Student: How can a binder cover a greasy, aromatic patch while accommodating the charged side chains around it? That is the problem posed by this site on a DUF1285 domain-containing protein from Shewanella.

The target sequence is: MPELEPAAQLRQITQGAQLCDEAPLFHIDNQGRWFYRGEPLPDKFCRLFATILHHKSEGYLLMTPVETVRVEVVEFPFIINDYEEAQDGQFTLTSSIGTQFQVASRDMFVVDEAAISVSLARGLSAKLGRACYYRFIEQYLLNQDGDAN

The starting two-helix minibinder is: MSKKEILKILKEEIEDLKEELKEMSKKNPNDEKKSKMYRELMRLLNHLLDYLIEELEKEEEEEEEEEEERR

A model of the two together, with the target as the first chain:
Amino acid sequence: MPELEPAAQLRQITQGAQLCDEAPLFHIDNQGRWFYRGEPLPDKFCRLFATILHHKSEGYLLMTPVETVRVEVVEFPFIINDYEEAQDGQFTLTSSIGTQFQVASRDMFVVDEAAISVSLARGLSAKLGRACYYRFIEQYLLNQDGDAN
Amino acid sequence: MSKKEILKILKEEIEDLKEELKEMSKKNPNDEKKSKMYRELMRLLNHLLDYLIEELEKEEEEEEEEEEERR
Repeated sequence: MPELEPAAQLRQITQGAQLCDEAPLFHIDNQGRWFYRGEPLPDKFCRLFATILHHKSEGYLLMTPVETVRVEVVEFPFIINDYEEAQDGQFTLTSSIGTQFQVASRDMFVVDEAAISVSLARGLSAKLGRACYYRFIEQYLLNQDGDAN
Repeated sequence: MSKKEILKILKEEIEDLKEELKEMSKKNPNDEKKSKMYRELMRLLNHLLDYLIEELEKEEEEEEEEEEERR
């Protein structure tokens, strides 16, 4: 995946860290907001820690070279509050904490009855926020019954 | 932008976050819960900073080897 920010270099940390067995101290709620020990984190910290977030068989993990800590995620770790389709069909998604993701095409979105989601790098995923959900339906899905009109 | 320049920017950002944690700690000197939180976050930032310093050293070594090969 192309790197959009300097912090993206931290995403290369993928191994070597000892997993901490303690109960998760980080959590991400259903609106993509980060908390540590129940206290909300400022956005700058959220964006940095999001770059080292992984979803593995052990759950959601923040990985550093010397330790790995657990993150409890209520539903999705990222909630998308804006998207833009380029002429080549790629999408740039912007999350509620200001992180950006590139998605190759519209076909990468999974449409369910109540949610539209997309898989991201590192086993992660994002859900379209309410405004983006309705915008996506209007732009791409309401024309399925109509032909050229 | 080169990898070396990106690593330097990121290093500076983490150093700025560490200063922000120190200021938050000064504003809450008697809050034991927040003091523990700030120390734990500082530890995580230091682990990332150590990683970046090592990566910068590797980039400098690669540049020196390339310069020597051109002579």

Tutor: All structures and outcomes here come from computational prediction and assessment of the interface, not from measurement. Each trial alters the best design so far, the parent.

Student: Is predicted binding lower or higher after L10R and M37I?

Tutor: Higher, so both carry forward. In the first helix, Arg10 gives up leucine's packing on the target's Pro6, Ala7 and Leu10, and only grazes its Leu48 and Thr51. In the second, branched Ile37 keeps methionine's contacts with target Tyr36 and Glu39 and adds Arg37. Either substitution could be responsible.

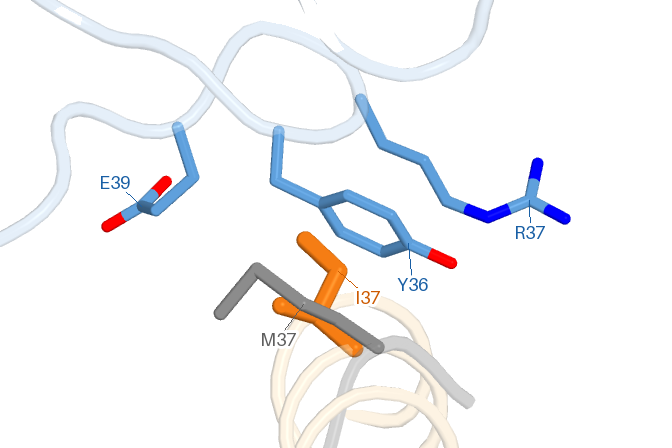
M37I beside target Tyr36, Arg37 and Glu39, with the old side chain gray, the new orange and target residues blue. The close-ups each come from a single predicted structure, whose polar contacts are dashed; some don't hold up in repeat predictions, and the text doesn't count them.

Student: With K3E, R10K and L44V, does the modelled binder become less sticky?

Tutor: Yes, far less, so the parent stays. Positions 3 and 10 lose only faint contacts, but Val44, shorter than leucine, touches target Phe49 without reaching Phe26, and the binder shifts. An underfilled hydrophobic patch is a plausible cause.

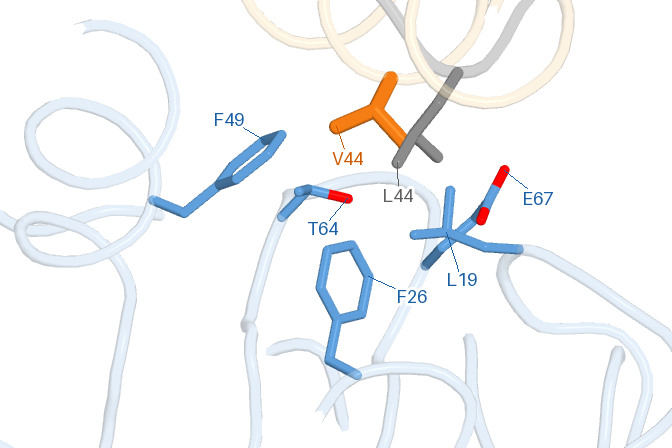
L44V with target Phe26 and Phe49.

Student: Would L17R and R43P make the predicted complex more or less stable?

Tutor: Much less stable, so both are dropped. Arg17 keeps leucine's contacts with target Lys44, Phe45 and Leu48, but brings positive charge near that lysine. Pro43 forfeits the salt bridge to target Glu67 and may distort the second helix. The binder repositions, losing its hydrogen bond to target Tyr36.

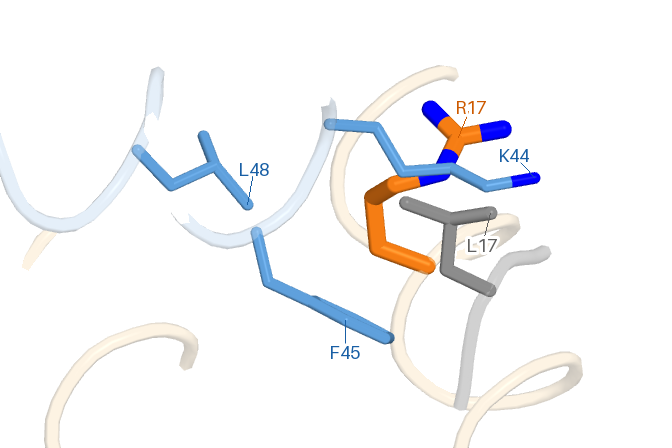
L17R near target Lys44, Phe45 and Leu48, with the old binder laid onto the new pose.

Student: Do E20Y and L21M strengthen predicted binding?

Tutor: No, it gets much weaker, and the parent stands. Glu20 pairs with target Lys44 and rests against Phe45, whereas tyrosine contacts Pro42 instead. Met21, like leucine, touches target Phe45, so the broken charge pair is the likelier culprit.

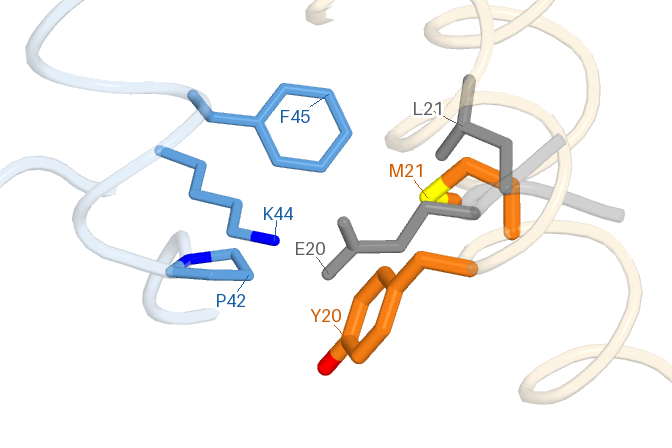
E20Y and L21M beside target Pro42, Lys44 and Phe45.

Student: Explain briefly how L7F, M24Q and R43A change binding.

Tutor: They erode predicted binding and are discarded. Position 7 loses just a glancing contact. Polar Gln24 abandons methionine's packing on target Pro42 and Phe45, and Ala43 cannot pair with target Glu67. Both losses could matter.

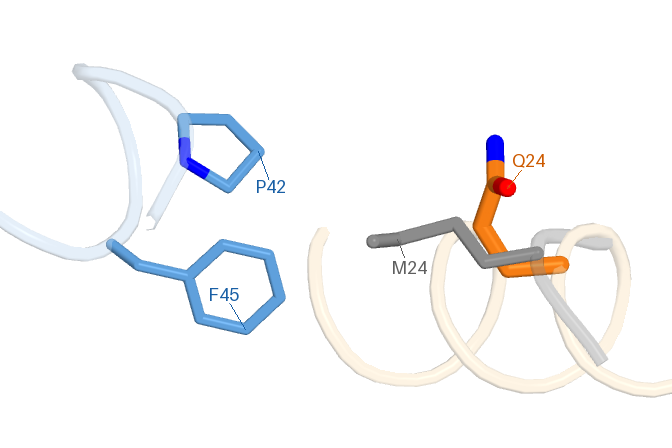
M24Q near target Pro42 and Phe45.

Student: Is computed binding lower or higher after L7A and M24E?

Tutor: Far lower, leaving the parent unchanged. Neither new residue holds a steady contact, and the binder moves. Two polar replacements for Met24 now lose target Pro42 and Phe45, suggesting a nonpolar side chain belongs there, though position 7 changes both times.

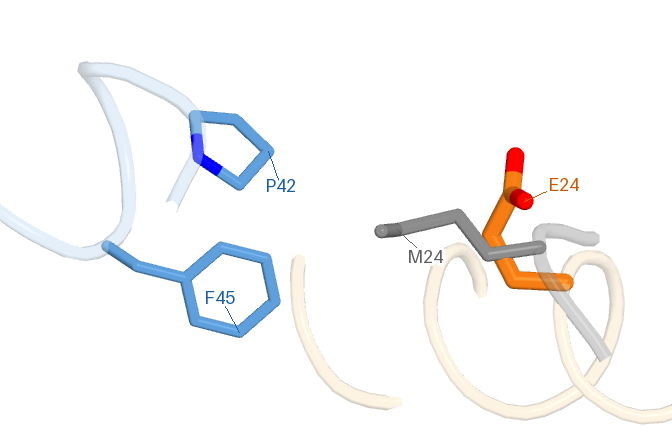
M24E near target Pro42 and Phe45.

Student: With K11I and E40D, is the binder expected to be less sticky?

Tutor: No, stickier, making this the new parent. Position 11 has no steady target contact either way. Asp40 retains glutamate's hydrogen bond and packing with target Tyr36 and its salt bridge to Arg37. Nearby, binder Lys33 gains a hydrogen bond to that arginine's backbone. The shorter acid might draw the helix closer, but its effect is not isolated.

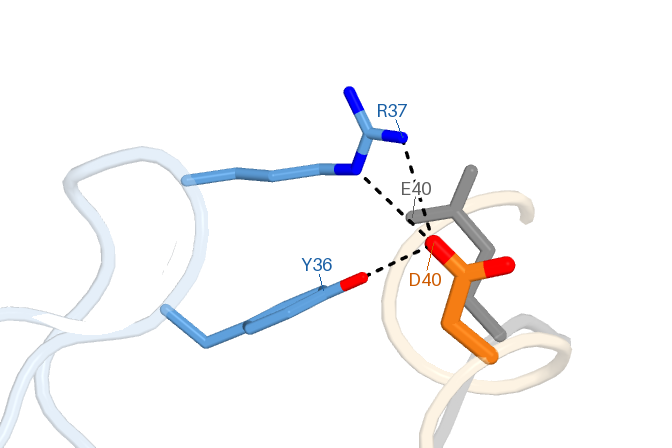
E40D with target Tyr36 and Arg37.

Student: Would K3Y and L52I make the modelled complex more or less stable?

Tutor: About equally stable, so neither is kept. Unlike their predecessors, both engage the target: Tyr3 lies against its Leu10 and Arg11, hydrogen bonding to the latter's backbone, and Ile52 touches its Leu10. Lost contacts with target Thr64 and Glu67 may offset this.

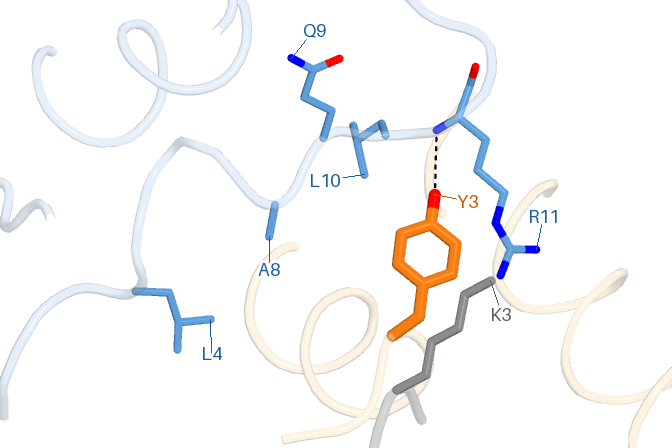
K3Y beside target Leu10 and Arg11.

Student: Do D40Y and L44F strengthen computed binding?

Tutor: No, it weakens sharply, and both are dropped. Tyr40 packs against target Phe26 and Tyr36 but sacrifices aspartate's hydrogen bond and salt bridge. Phe44 trades target Phe26 for Ile52 and Thr64. The added bulk apparently cannot replace those polar interactions.

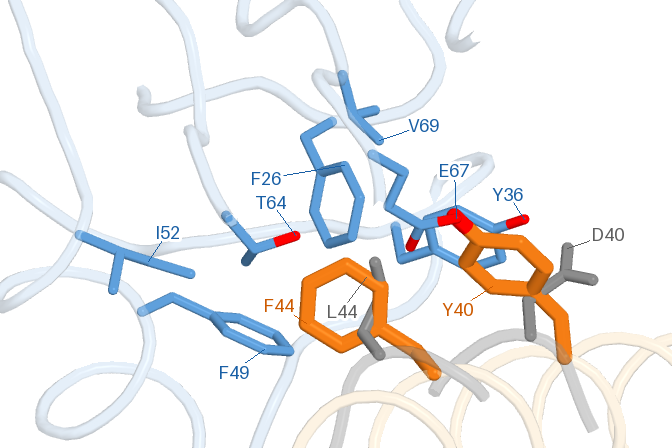
L44F and D40Y among target Phe26, Tyr36, Phe49, Ile52 and Thr64.

Student: How do E13A, I14A and L17A change binding?

Tutor: They boost predicted binding, and all three join the parent. Ala13 newly touches target Leu48, Ala14 preserves that contact, and Ala17 keeps only Phe45 of leucine's three partners. Meanwhile, binder Asp16 gains a salt bridge to target Lys44, and binder Arg10 settles against Thr51. Small, helix-favoring side chains may collectively let the first helix sit closer.

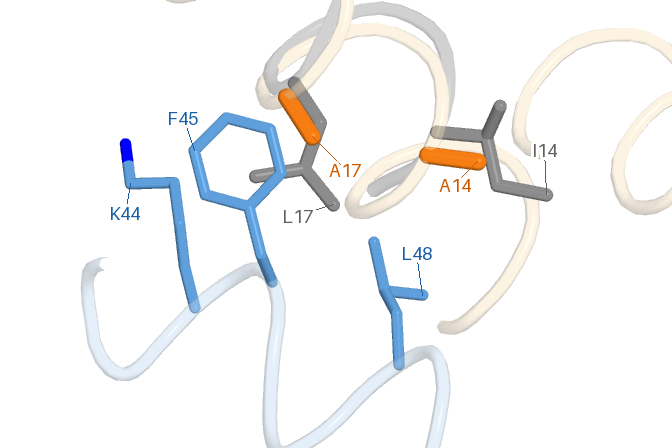
L17A and I14A facing target Lys44, Phe45 and Leu48.

Student: Is predicted binding lower or higher after K33R and K36R?

Tutor: Essentially the same, so the parent stays. Lys33 only brushes target Arg37, while Arg33 forms a salt bridge with Glu39, perhaps too exposed to help. Arg36, like lysine, leaves positive charge against target Arg37.

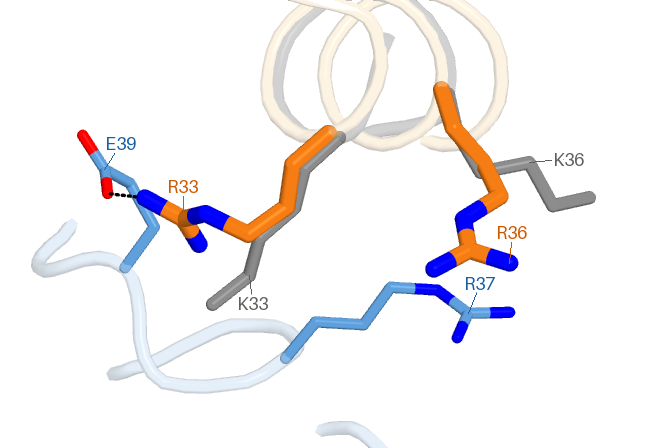
K36R and K33R near target Arg37 and Glu39.

Student: With K3E and E59Q, does the modelled binder become less sticky?

Tutor: No, equally sticky, and neither is retained. Neither position steadily contacts the target before or after. This hints that the earlier loss involving K3E comes from R10K or L44V, although the parent differs.

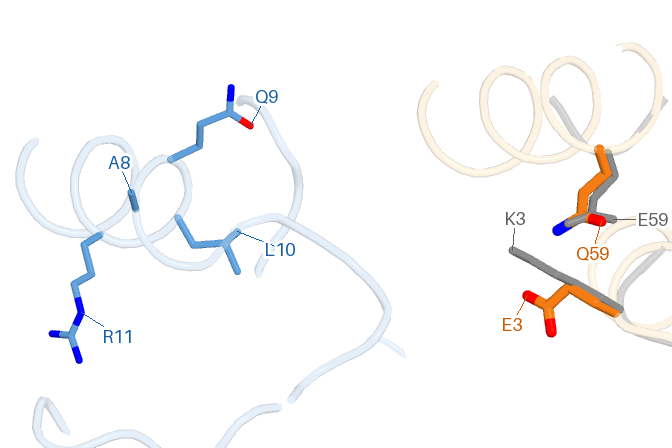
K3E and E59Q, with target Ala8 through Arg11.

Student: Would K36R and E54Q make the predicted complex more or less stable?

Tutor: About equally stable, so the parent remains. Arg36 again preserves both the packing and the like-charge encounter with target Arg37, and position 54 stays out of contact.

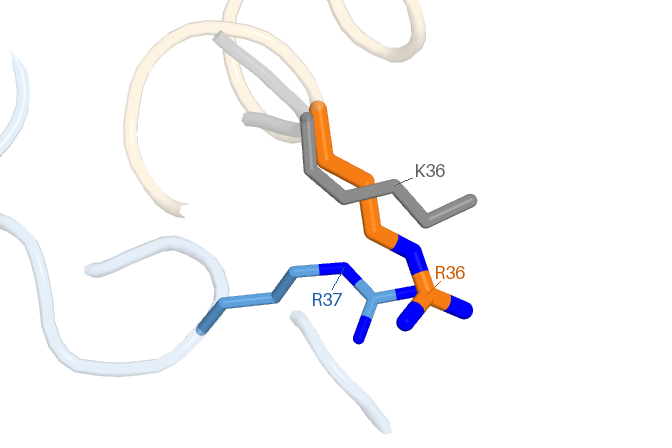
K36R beside target Arg37.

Student: Do I9M and K33R strengthen modelled binding?

Tutor: No, it stays about the same, and both are left out. Position 9 has no steady contact either way. Arg33 adds the salt bridge to target Glu39 and a hydrogen bond to Arg37's backbone, but binder Lys36 stops packing there, possibly cancelling any gain.

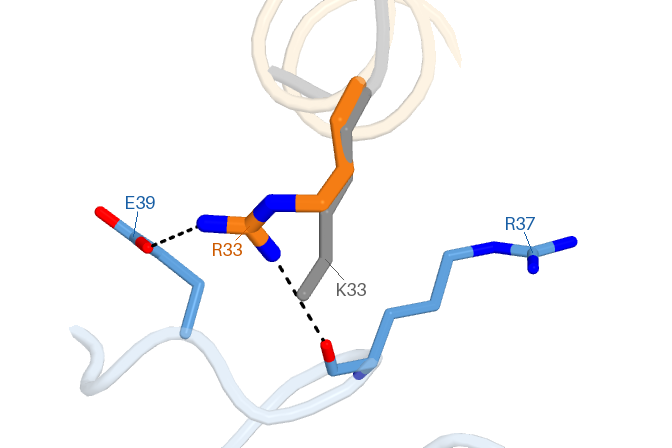
K33R with target Arg37 and Glu39.

Student: Explain what R10Q, D40F and L41Y do to binding.

Tutor: They severely erode predicted binding and are discarded. Gln10 loses target Thr51. Phe40 gains greasy contacts with target Phe26 and Val69 but cannot make aspartate's polar bonds. Tyr41 keeps target Tyr36 and reaches its Leu41, yet loses Phe26 and Phe49. Both aromatics tried at position 40 accompany large losses, though never alone.

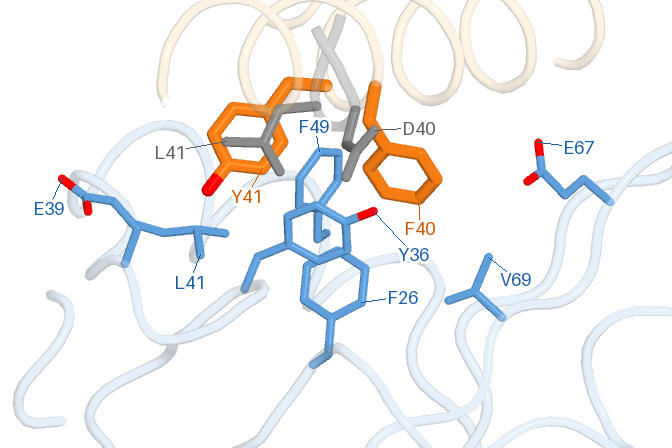
L41Y and D40F among target Phe26, Tyr36, Leu41, Phe49 and Val69.

Student: Is computed binding lower or higher after K36D and Y51H?

Tutor: Essentially unchanged, so the parent holds. Asp36 removes the like charge beside target Arg37 but scarcely touches it, and binder Asp40 loses its salt bridge there, perhaps an even trade. His51 keeps tyrosine's contact with target Pro65 and adds Ile13.

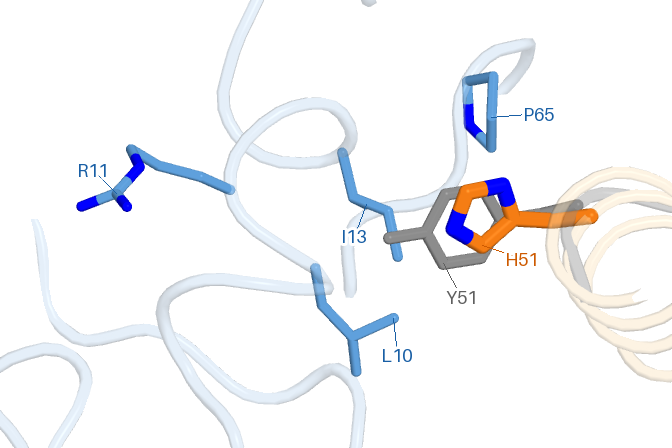
Y51H near target Ile13 and Pro65.

Student: Which design is best overall?

Tutor: The one carrying L10R, K11I, E13A, I14A, L17A, M37I and E40D. Its predicted binding is far better than the starting design's, and its interface is confidently modelled.

Its sequence is: MSKKEILKIRIEAAEDAKEELKEMSKKNPNDEKKSKIYRDLMRLLNHLLDYLIEELEKEEEEEEEEEEERR

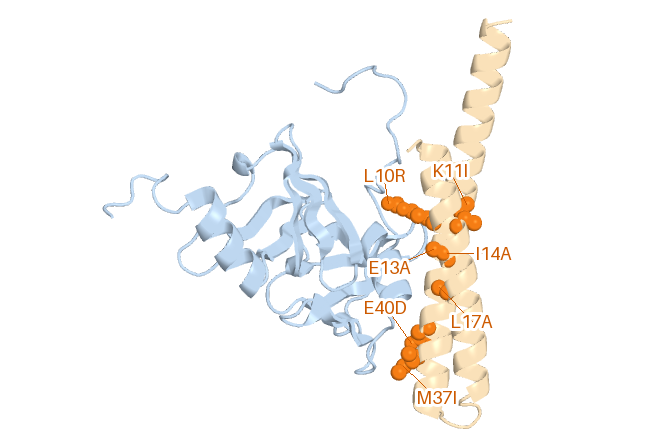
The final complex, with the target pale blue, the binder pale orange and side chains that differ from the start as orange spheres.

Student: What does this target want from a binder?

Tutor: The predictions favor leucines at binder positions 41 and 44 over target Phe26 and Phe49, with nonpolar Leu21 and Met24 against its Phe45. They favor alanines at 13, 14 and 17, facing target Leu48 and Phe45, with Arg10 by its Thr51 and Ile37 by its Tyr36.

Around that core, they favor matched charges: binder Asp40 with target Arg37 and Tyr36, binder Asp16 and Glu20 with target Lys44, and binder Arg43 with target Glu67.

With the caveat that substitutions come in groups, they argue against aromatics at 20, 40 and 41, either valine or phenylalanine at 44, polar residues at 24, arginine at 17 and proline within the second helix. Extra peripheral contacts bring little predicted benefit.